# Swapping side chains on a minibinder for anthranilate 1,2-dioxygenase

The target is the small subunit of a bacterial anthranilate 1,2-dioxygenase: MITDTANEIRAIDDLLGRYSRVLDDQDWEQWPDLFAQECSYTVHTLDNIQRDLPLAYMYDDNRARVLDRIKFITEVWAGTIEPYRTRHVTQRTEAASLDGARWTIRSNFQVSFTENDSLSGLLATGYYEDVVELTTDGARFTSRAVRLDSMPARYLVYPL

The starting design is a 64-residue minibinder: MDKEKKRVLKFAKKQLKIVKKYFGASPDVPPEIYIYPGSDGNTYTVQIVINDQIFDWRFNVKDN

This is the structural model for those sequences.
Amino acid sequence: MITDTANEIRAIDDLLGRYSRVLDDQDWEQWPDLFAQECSYTVHTLDNIQRDLPLAYMYDDNRARVLDRIKFITEVWAGTIEPYRTRHVTQRTEAASLDGARWTIRSNFQVSFTENDSLSGLLATGYYEDVVELTTDGARFTSRAVRLDSMPARYLVYPL
Amino acid sequence: MDKEKKRVLKFAKKQLKIVKKYFGASPDVPPEIYIYPGSDGNTYTVQIVINDQIFDWRFNVKDN
């Protein structure tokens, strides 16, 4: 029985806010904790999806791949790339319950970036298509699909 | 190079050809291919850096 939709929405919004904070603070080891045991994280441009092109900017189709992404950031790409700070601005635009414990969520986003002491610029715009599970411990993603409006302003190392 | 790594390299070179076809333009900098074994023991990650972008693939040893 769903007895309080406001509580479910609050848990979802807490997850969405934590996601942005974890990434913008570069708390990389906390990023996989936002995901359920069965999970995926993918990044495509909308154009590639619409044209059925086999190009993903990130393609983590299970939890092992989500964990490996942190290793790519901290061990493989660290010291090789110019680091950048991000700032997420997001707004949930849709939430629908599938069965009380699972929800589909759609959110718009804009992510800016700053390299060293340069002026800040727009890295990417688009929307998220999410499936979220709710437990007594709160909300976690079972999937996050990032749909980019266009190619990002620079190559992506950090998740969006 | 063992047989498994040769298969992953062949897969990666095929993906590079596909990426070049869809971008259409020659890159100003030569593309780079990176291949990493997955922590699950059954997959590899293939990353290709081309035209200031990184693209990402999963290669499953059992499926290929």

The site on the target includes an extended stretch from P54 to D61, a helical surface bearing R65, D68, R69, F72 and W77, and a loop containing M151, P152 and Y155. The binder meets it with three strands, nearby loops and part of its first helix.

All structures here, and all judgments about binding, come from computation rather than experiment. Each mutant is made from, and compared with, the incumbent, meaning the best design so far.

## 1. D56V

Q: What happens when D56, on the binder's third strand, becomes valine?

A: The mutant is a far poorer predicted binder, so the starting design stays. D56 forms salt bridges with target R65 and R69, rests against M58, and hydrogen-bonds to the backbones of A56 and Y59, despite the like-charged target D60 nearby. With valine, the binder cannot be placed reliably. A likely reason is that a nonpolar side chain offers the two arginines no countercharge.

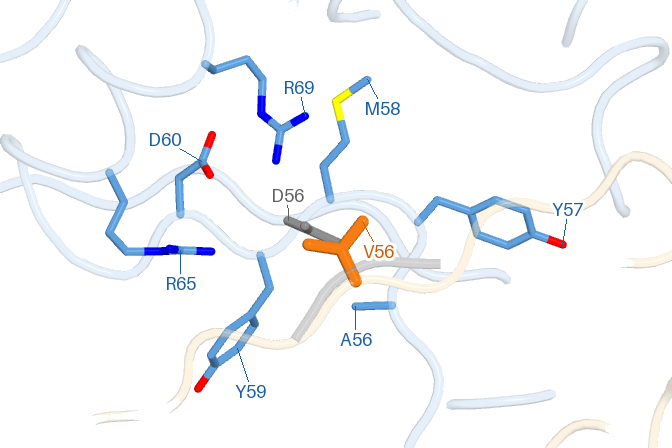
D56V is overlaid on the incumbent's pose, with the old side chain gray, the new one orange, and target residues including Y59, R65 and R69 blue. Throughout, dashed lines are the polar contacts of just the one model drawn; the text follows the consensus of the predictions, so the two can differ.

## 2. D52G and R58K

Q: How does the binder fare with glycine at loop position 52 and lysine at position 58 of the third strand?

A: It is a far better predicted binder, and both swaps are carried forward. G52 keeps the backbone hydrogen bond with target Y155. Like arginine, K58 lies against target Y59, D61 and R65 and forms a salt bridge with D61. These unchanged contacts do not explain the gain. Glycine may ease the turn between strands, but neither swap can be credited separately.

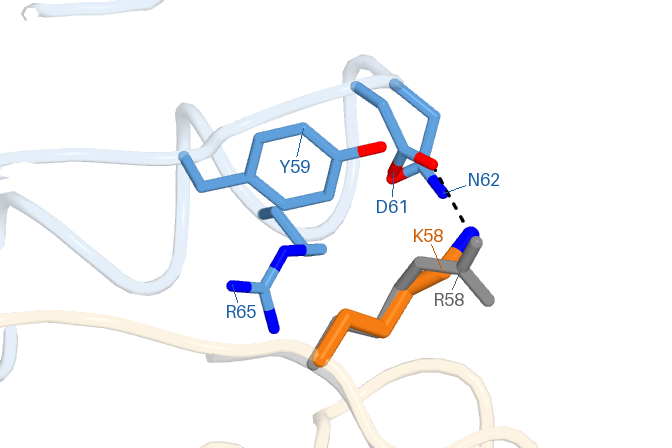
R58K is shown with target Y59, D61, N62 and R65.

## 3. T43S

Q: What does trimming T43 to serine do on the binder's second strand?

A: It yields a better predicted binder, which becomes the incumbent. Neither residue makes lasting contact with the target. Elsewhere, binder Y22 gains packing against target N48, while binder Q53 loses it with target M151. Any benefit of removing the methyl group is presumably indirect.

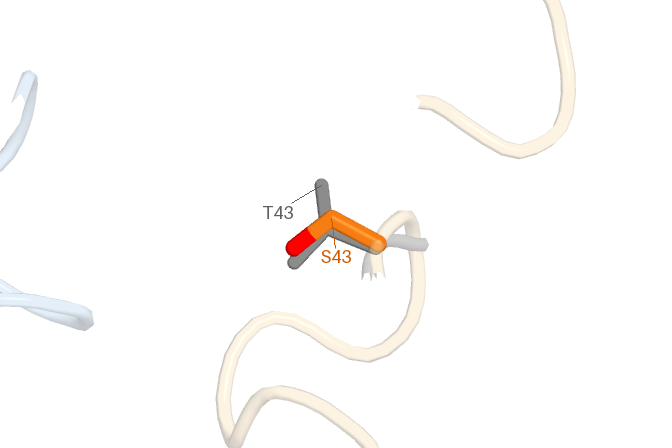
T43S is shown with no target residue near enough to draw.

## 4. Q47F

Q: What if Q47, also on the binder's second strand, becomes phenylalanine?

A: Predicted binding is about the same, and Q47 stays. Glutamine hydrogen-bonds to target W77, whereas the new ring nestles against target F72 and W77. Binder Q53 and D56 also gain packing with target M151 and Y59, respectively. The added nonpolar contact may roughly repay the lost hydrogen bond.

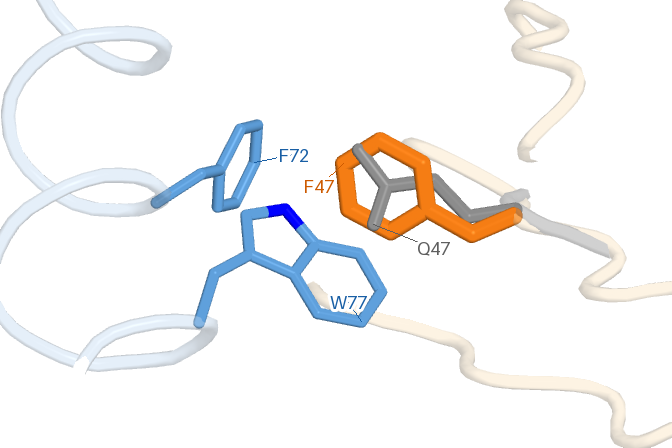
Q47F appears beside target F72 and W77.

## 5. Y34L

Q: How does leucine compare with Y34 on the binder's first strand?

A: The mutant is a comparable predicted binder and is not adopted. Both side chains lean on target W77, and binder Q53 adds packing with target P152. This suggests that hydrophobic surface is enough here, with no particular need for tyrosine's ring or hydroxyl.

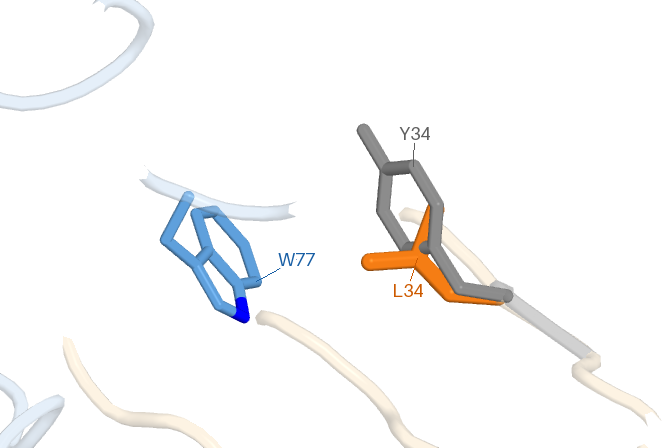
Y34L is drawn next to target W77.

## 6. D56Q

Q: Back on the third strand, what comes of swapping binder D56 for glutamine?

A: A far poorer predicted binder results, and the swap is dropped. Where aspartate pairs with target R65 and R69, the mutant has no dependable binding arrangement. Glutamine can form hydrogen bonds but is longer and neutral, so polarity alone appears insufficient.

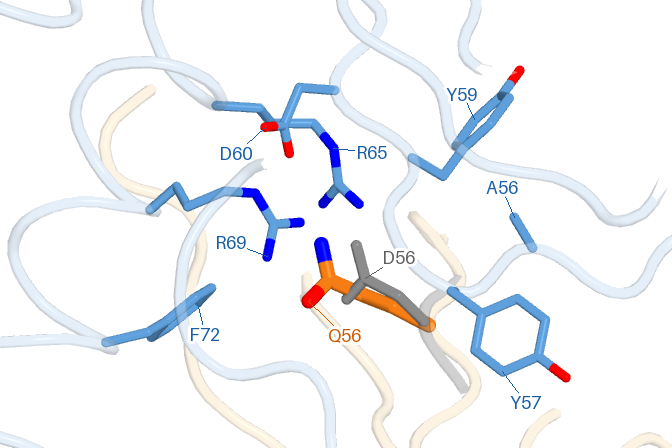
D56Q is superimposed on the incumbent's pose near target residues including A56, Y59, R65 and R69.

## 7. Q15L

Q: What is the effect of leucine in place of Q15, in the binder's first helix?

A: This is a far poorer predicted binder, so Q15 remains. Neither side chain steadily touches the target. Binder Y22 loses its packing with target N48, and binder Q53 regains target M151, but these shifts hardly explain so large a drop. The swap might alter how the helix sits within the binder.

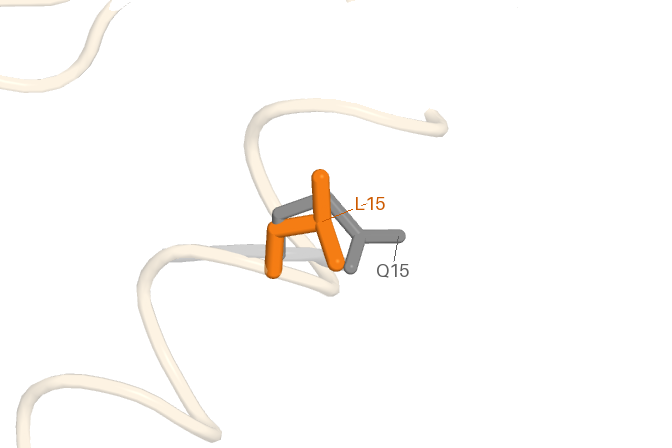
Q15L is shown without target residues, as none is close enough.

## 8. K58V

Q: How does valine do in place of K58 on the binder's third strand?

A: It makes a poorer predicted binder, and lysine is kept. Valine still touches target Y59 and R65 but loses D61, salt bridge included. Binder Y22 also parts from target N48, and binder W57 loses its backbone hydrogen bond to target R65, although binder D40 gains packing with target A64. Since arginine and lysine both pair with D61, a long, positive side chain probably matters here.

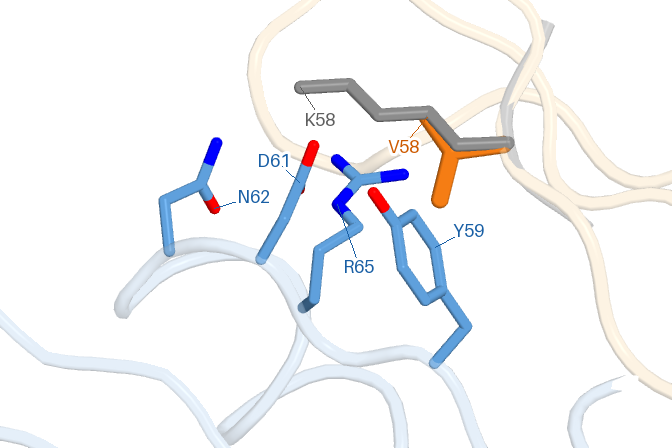
K58V is pictured with target Y59, D61, N62 and R65.

## 9. D40F

Q: What follows when D40, in the loop between the binder's first two strands, becomes phenylalanine?

A: The mutant is a poorer predicted binder and is set aside. Aspartate only grazes target N62 and A64, while phenylalanine settles against target A64 and L67. The extra contact does not account for the decline. Perhaps this loop is more comfortable with a small, polar residue.

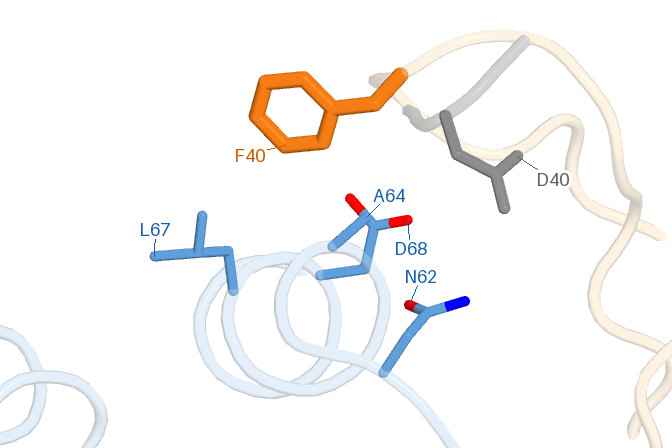
D40F appears with target N62, A64, L67 and D68.

## 10. V49K and D56Q

Q: What happens when lysine replaces binder V49 on the second strand and glutamine replaces D56 on the third?

A: Together they give a far poorer predicted binder, and neither is retained. In the incumbent, V49 sits against target W77 and Y155, and D56 pairs with target R65 and R69. The mutant's placement is too uncertain to describe. D56Q alone has that effect, so the cost of lysine beside the aromatic rings, if any, is unknown.

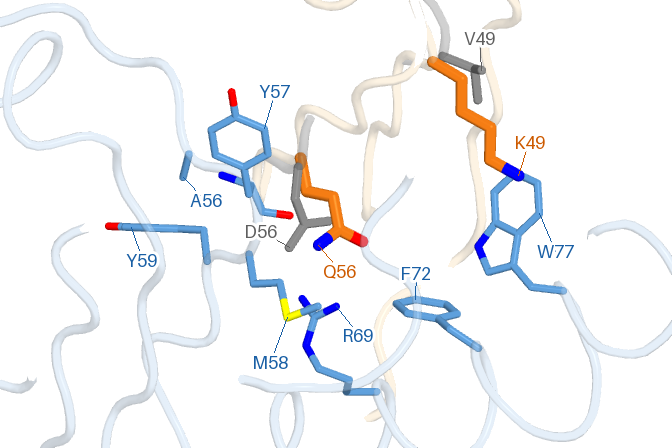
V49K and D56Q are overlaid on the incumbent's pose, with target residues including M58, R69, F72 and W77.

## 11. Q53D

Q: How does the design respond to aspartate at Q53, early in its third strand?

A: It becomes a poorer predicted binder, so the incumbent stands. Glutamine rests on target Y57 and hydrogen-bonds to the backbone of target P152. Aspartate keeps the Y57 packing and hydrogen-bonds to that residue instead. Binder G52 loses its backbone bond with target Y155, and binder Y22 its packing with target N48. The shorter, charged side chain may hold the target's P152 loop less well.

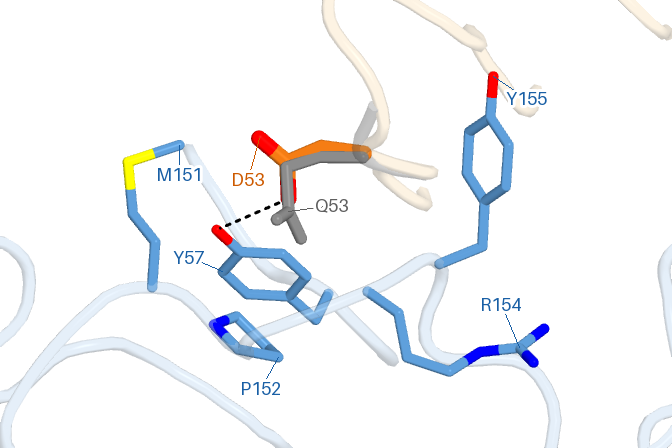
Q53D is shown among target Y57, M151, P152, R154 and Y155.

## 12. D56E and W57F

Q: What about two adjacent swaps on the binder's third strand, D56 to glutamate and W57 to phenylalanine?

A: The pair makes a poorer predicted binder and is left behind. E56 preserves most of aspartate's contacts, including the salt bridge with target R69, but loses the one with R65. F57 still lies against target L55 but lacks the hydrogen bonds that W57 makes to target P54 and R65. Binder D40 gains one to target N62. Glutamate's extra length or the missing indole NH could be responsible, and this mutant cannot separate them.

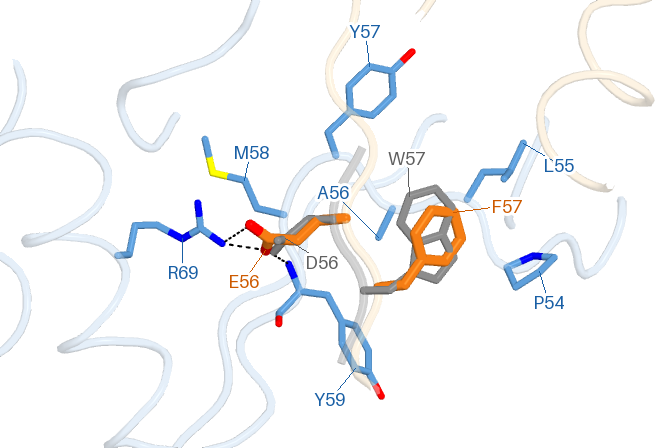
D56E and W57F are drawn with target P54 through Y59 and R69.

## 13. S39Y

Q: What does tyrosine do at binder S39, in the loop after the first strand?

A: The outcome is a poorer predicted binder, and serine stays. S39 hydrogen-bonds to the backbone of target A64 and, through both side chain and backbone, to target D68. Tyrosine retains only the bond from its own backbone to D68, while adding packing with target A64 and L67. A small, well-placed hydroxyl seems worth more here than bulk.

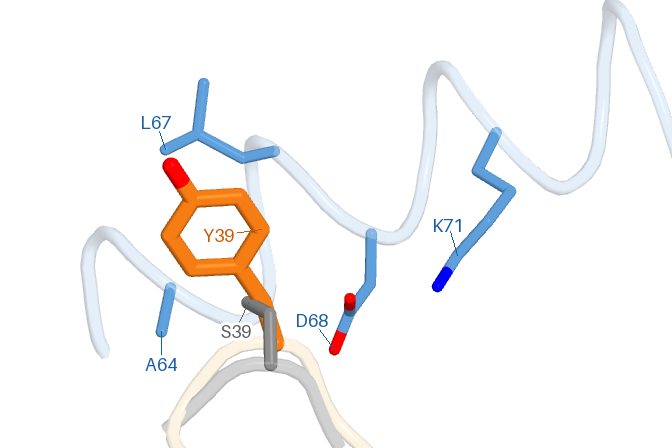
S39Y is seen beside target A64, L67, D68 and K71.

## 14. T45Q

Q: What if the binder's T45, on its second strand, becomes glutamine?

A: The mutant is a far poorer predicted binder, so threonine is kept. Both residues hydrogen-bond to target R65 and touch target F72, leaving the drop unexplained locally. Farther away, binder Y22 loses its hydrogen bond and packing with target N48. Threonine's compact, branched shape may support the strand better than flexible glutamine does.

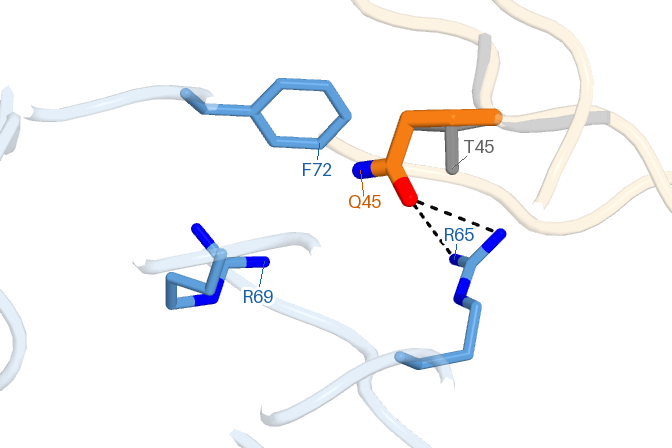
T45Q is shown with target R65, R69 and F72.

## 15. Y36E

Q: How does glutamate fare in place of Y36 on the binder's first strand?

A: It gives a poorer predicted binder and is not taken up. Both residues contact target F72 and V76, but a carboxylate probably suits that nonpolar patch less than a ring does. Binder Y22 also loses target N48 and L55, while binder Q47 and Q53 gain packing with target F72 and P152, respectively.

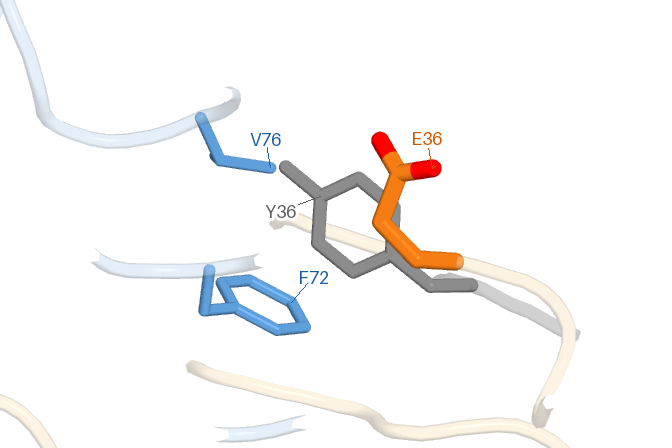
Y36E appears next to target F72 and V76.

## 16. Q53H

Q: What comes of histidine at Q53 on the binder's third strand?

A: Predicted binding is essentially unchanged, and the incumbent stays. Histidine keeps the packing with target Y57, hydrogen-bonds to it instead of P152, and reaches target M151. Unlike aspartate, it preserves the bond between binder G52 and target Y155, which may explain why it is tolerated. Binder Y22 loses target N48 and L55 here too, a warning against blaming earlier declines on those losses alone.

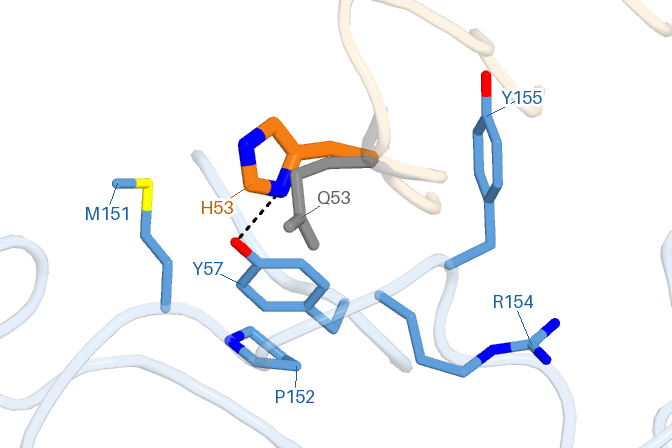
Q53H is pictured with target Y57, M151, P152, R154 and Y155.

## The resulting design

The best design carries T43S, D52G and R58K. It is a far better predicted binder than the start, and its interface is modelled with confidence.

Its sequence is: MDKEKKRVLKFAKKQLKIVKKYFGASPDVPPEIYIYPGSDGNSYTVQIVINGQIFDWKFNVKDN

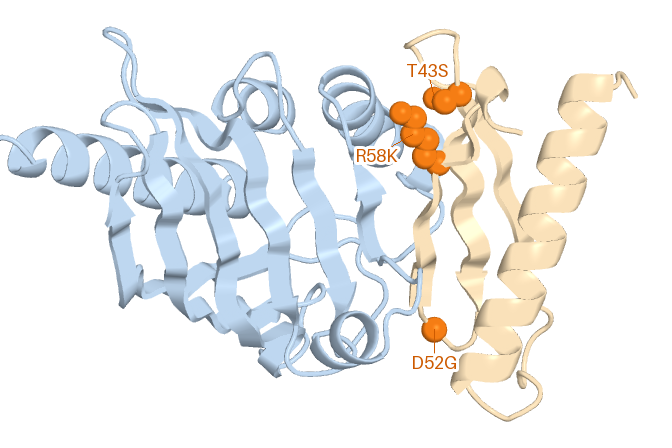
The whole complex shows the target in pale blue, the binder in pale orange, and the swaps T43S, D52G and R58K as orange spheres.

## What this target wants

The predictions favor a binder whose third strand runs along target P54 to D61, with aspartate at binder position 56 facing target R65 and R69, and a long, positive side chain at 58 reaching target D61. Lysine there is favored together with glycine at 52. Binder F23, V49, I54, F55 and W57 supply hydrophobic packing, as does Y22, though none is swapped alone.

Against the target's helical surface, the predictions favor binder residues with a small hydroxyl at 39, threonine at 45 and an aromatic ring at 36. There is room for leucine at 34, phenylalanine at 47 or histidine at 53. Away from the interface, serine at 43 and glutamine at 15 are preferred.

The predictions argue most strongly against neutral residues at binder position 56, glutamine at 45 and leucine at 15. They also disfavor valine at 58, acidic side chains at 36 or 53, the D56E and W57F pair, and bulky rings at 39 or 40, even where those rings add packing.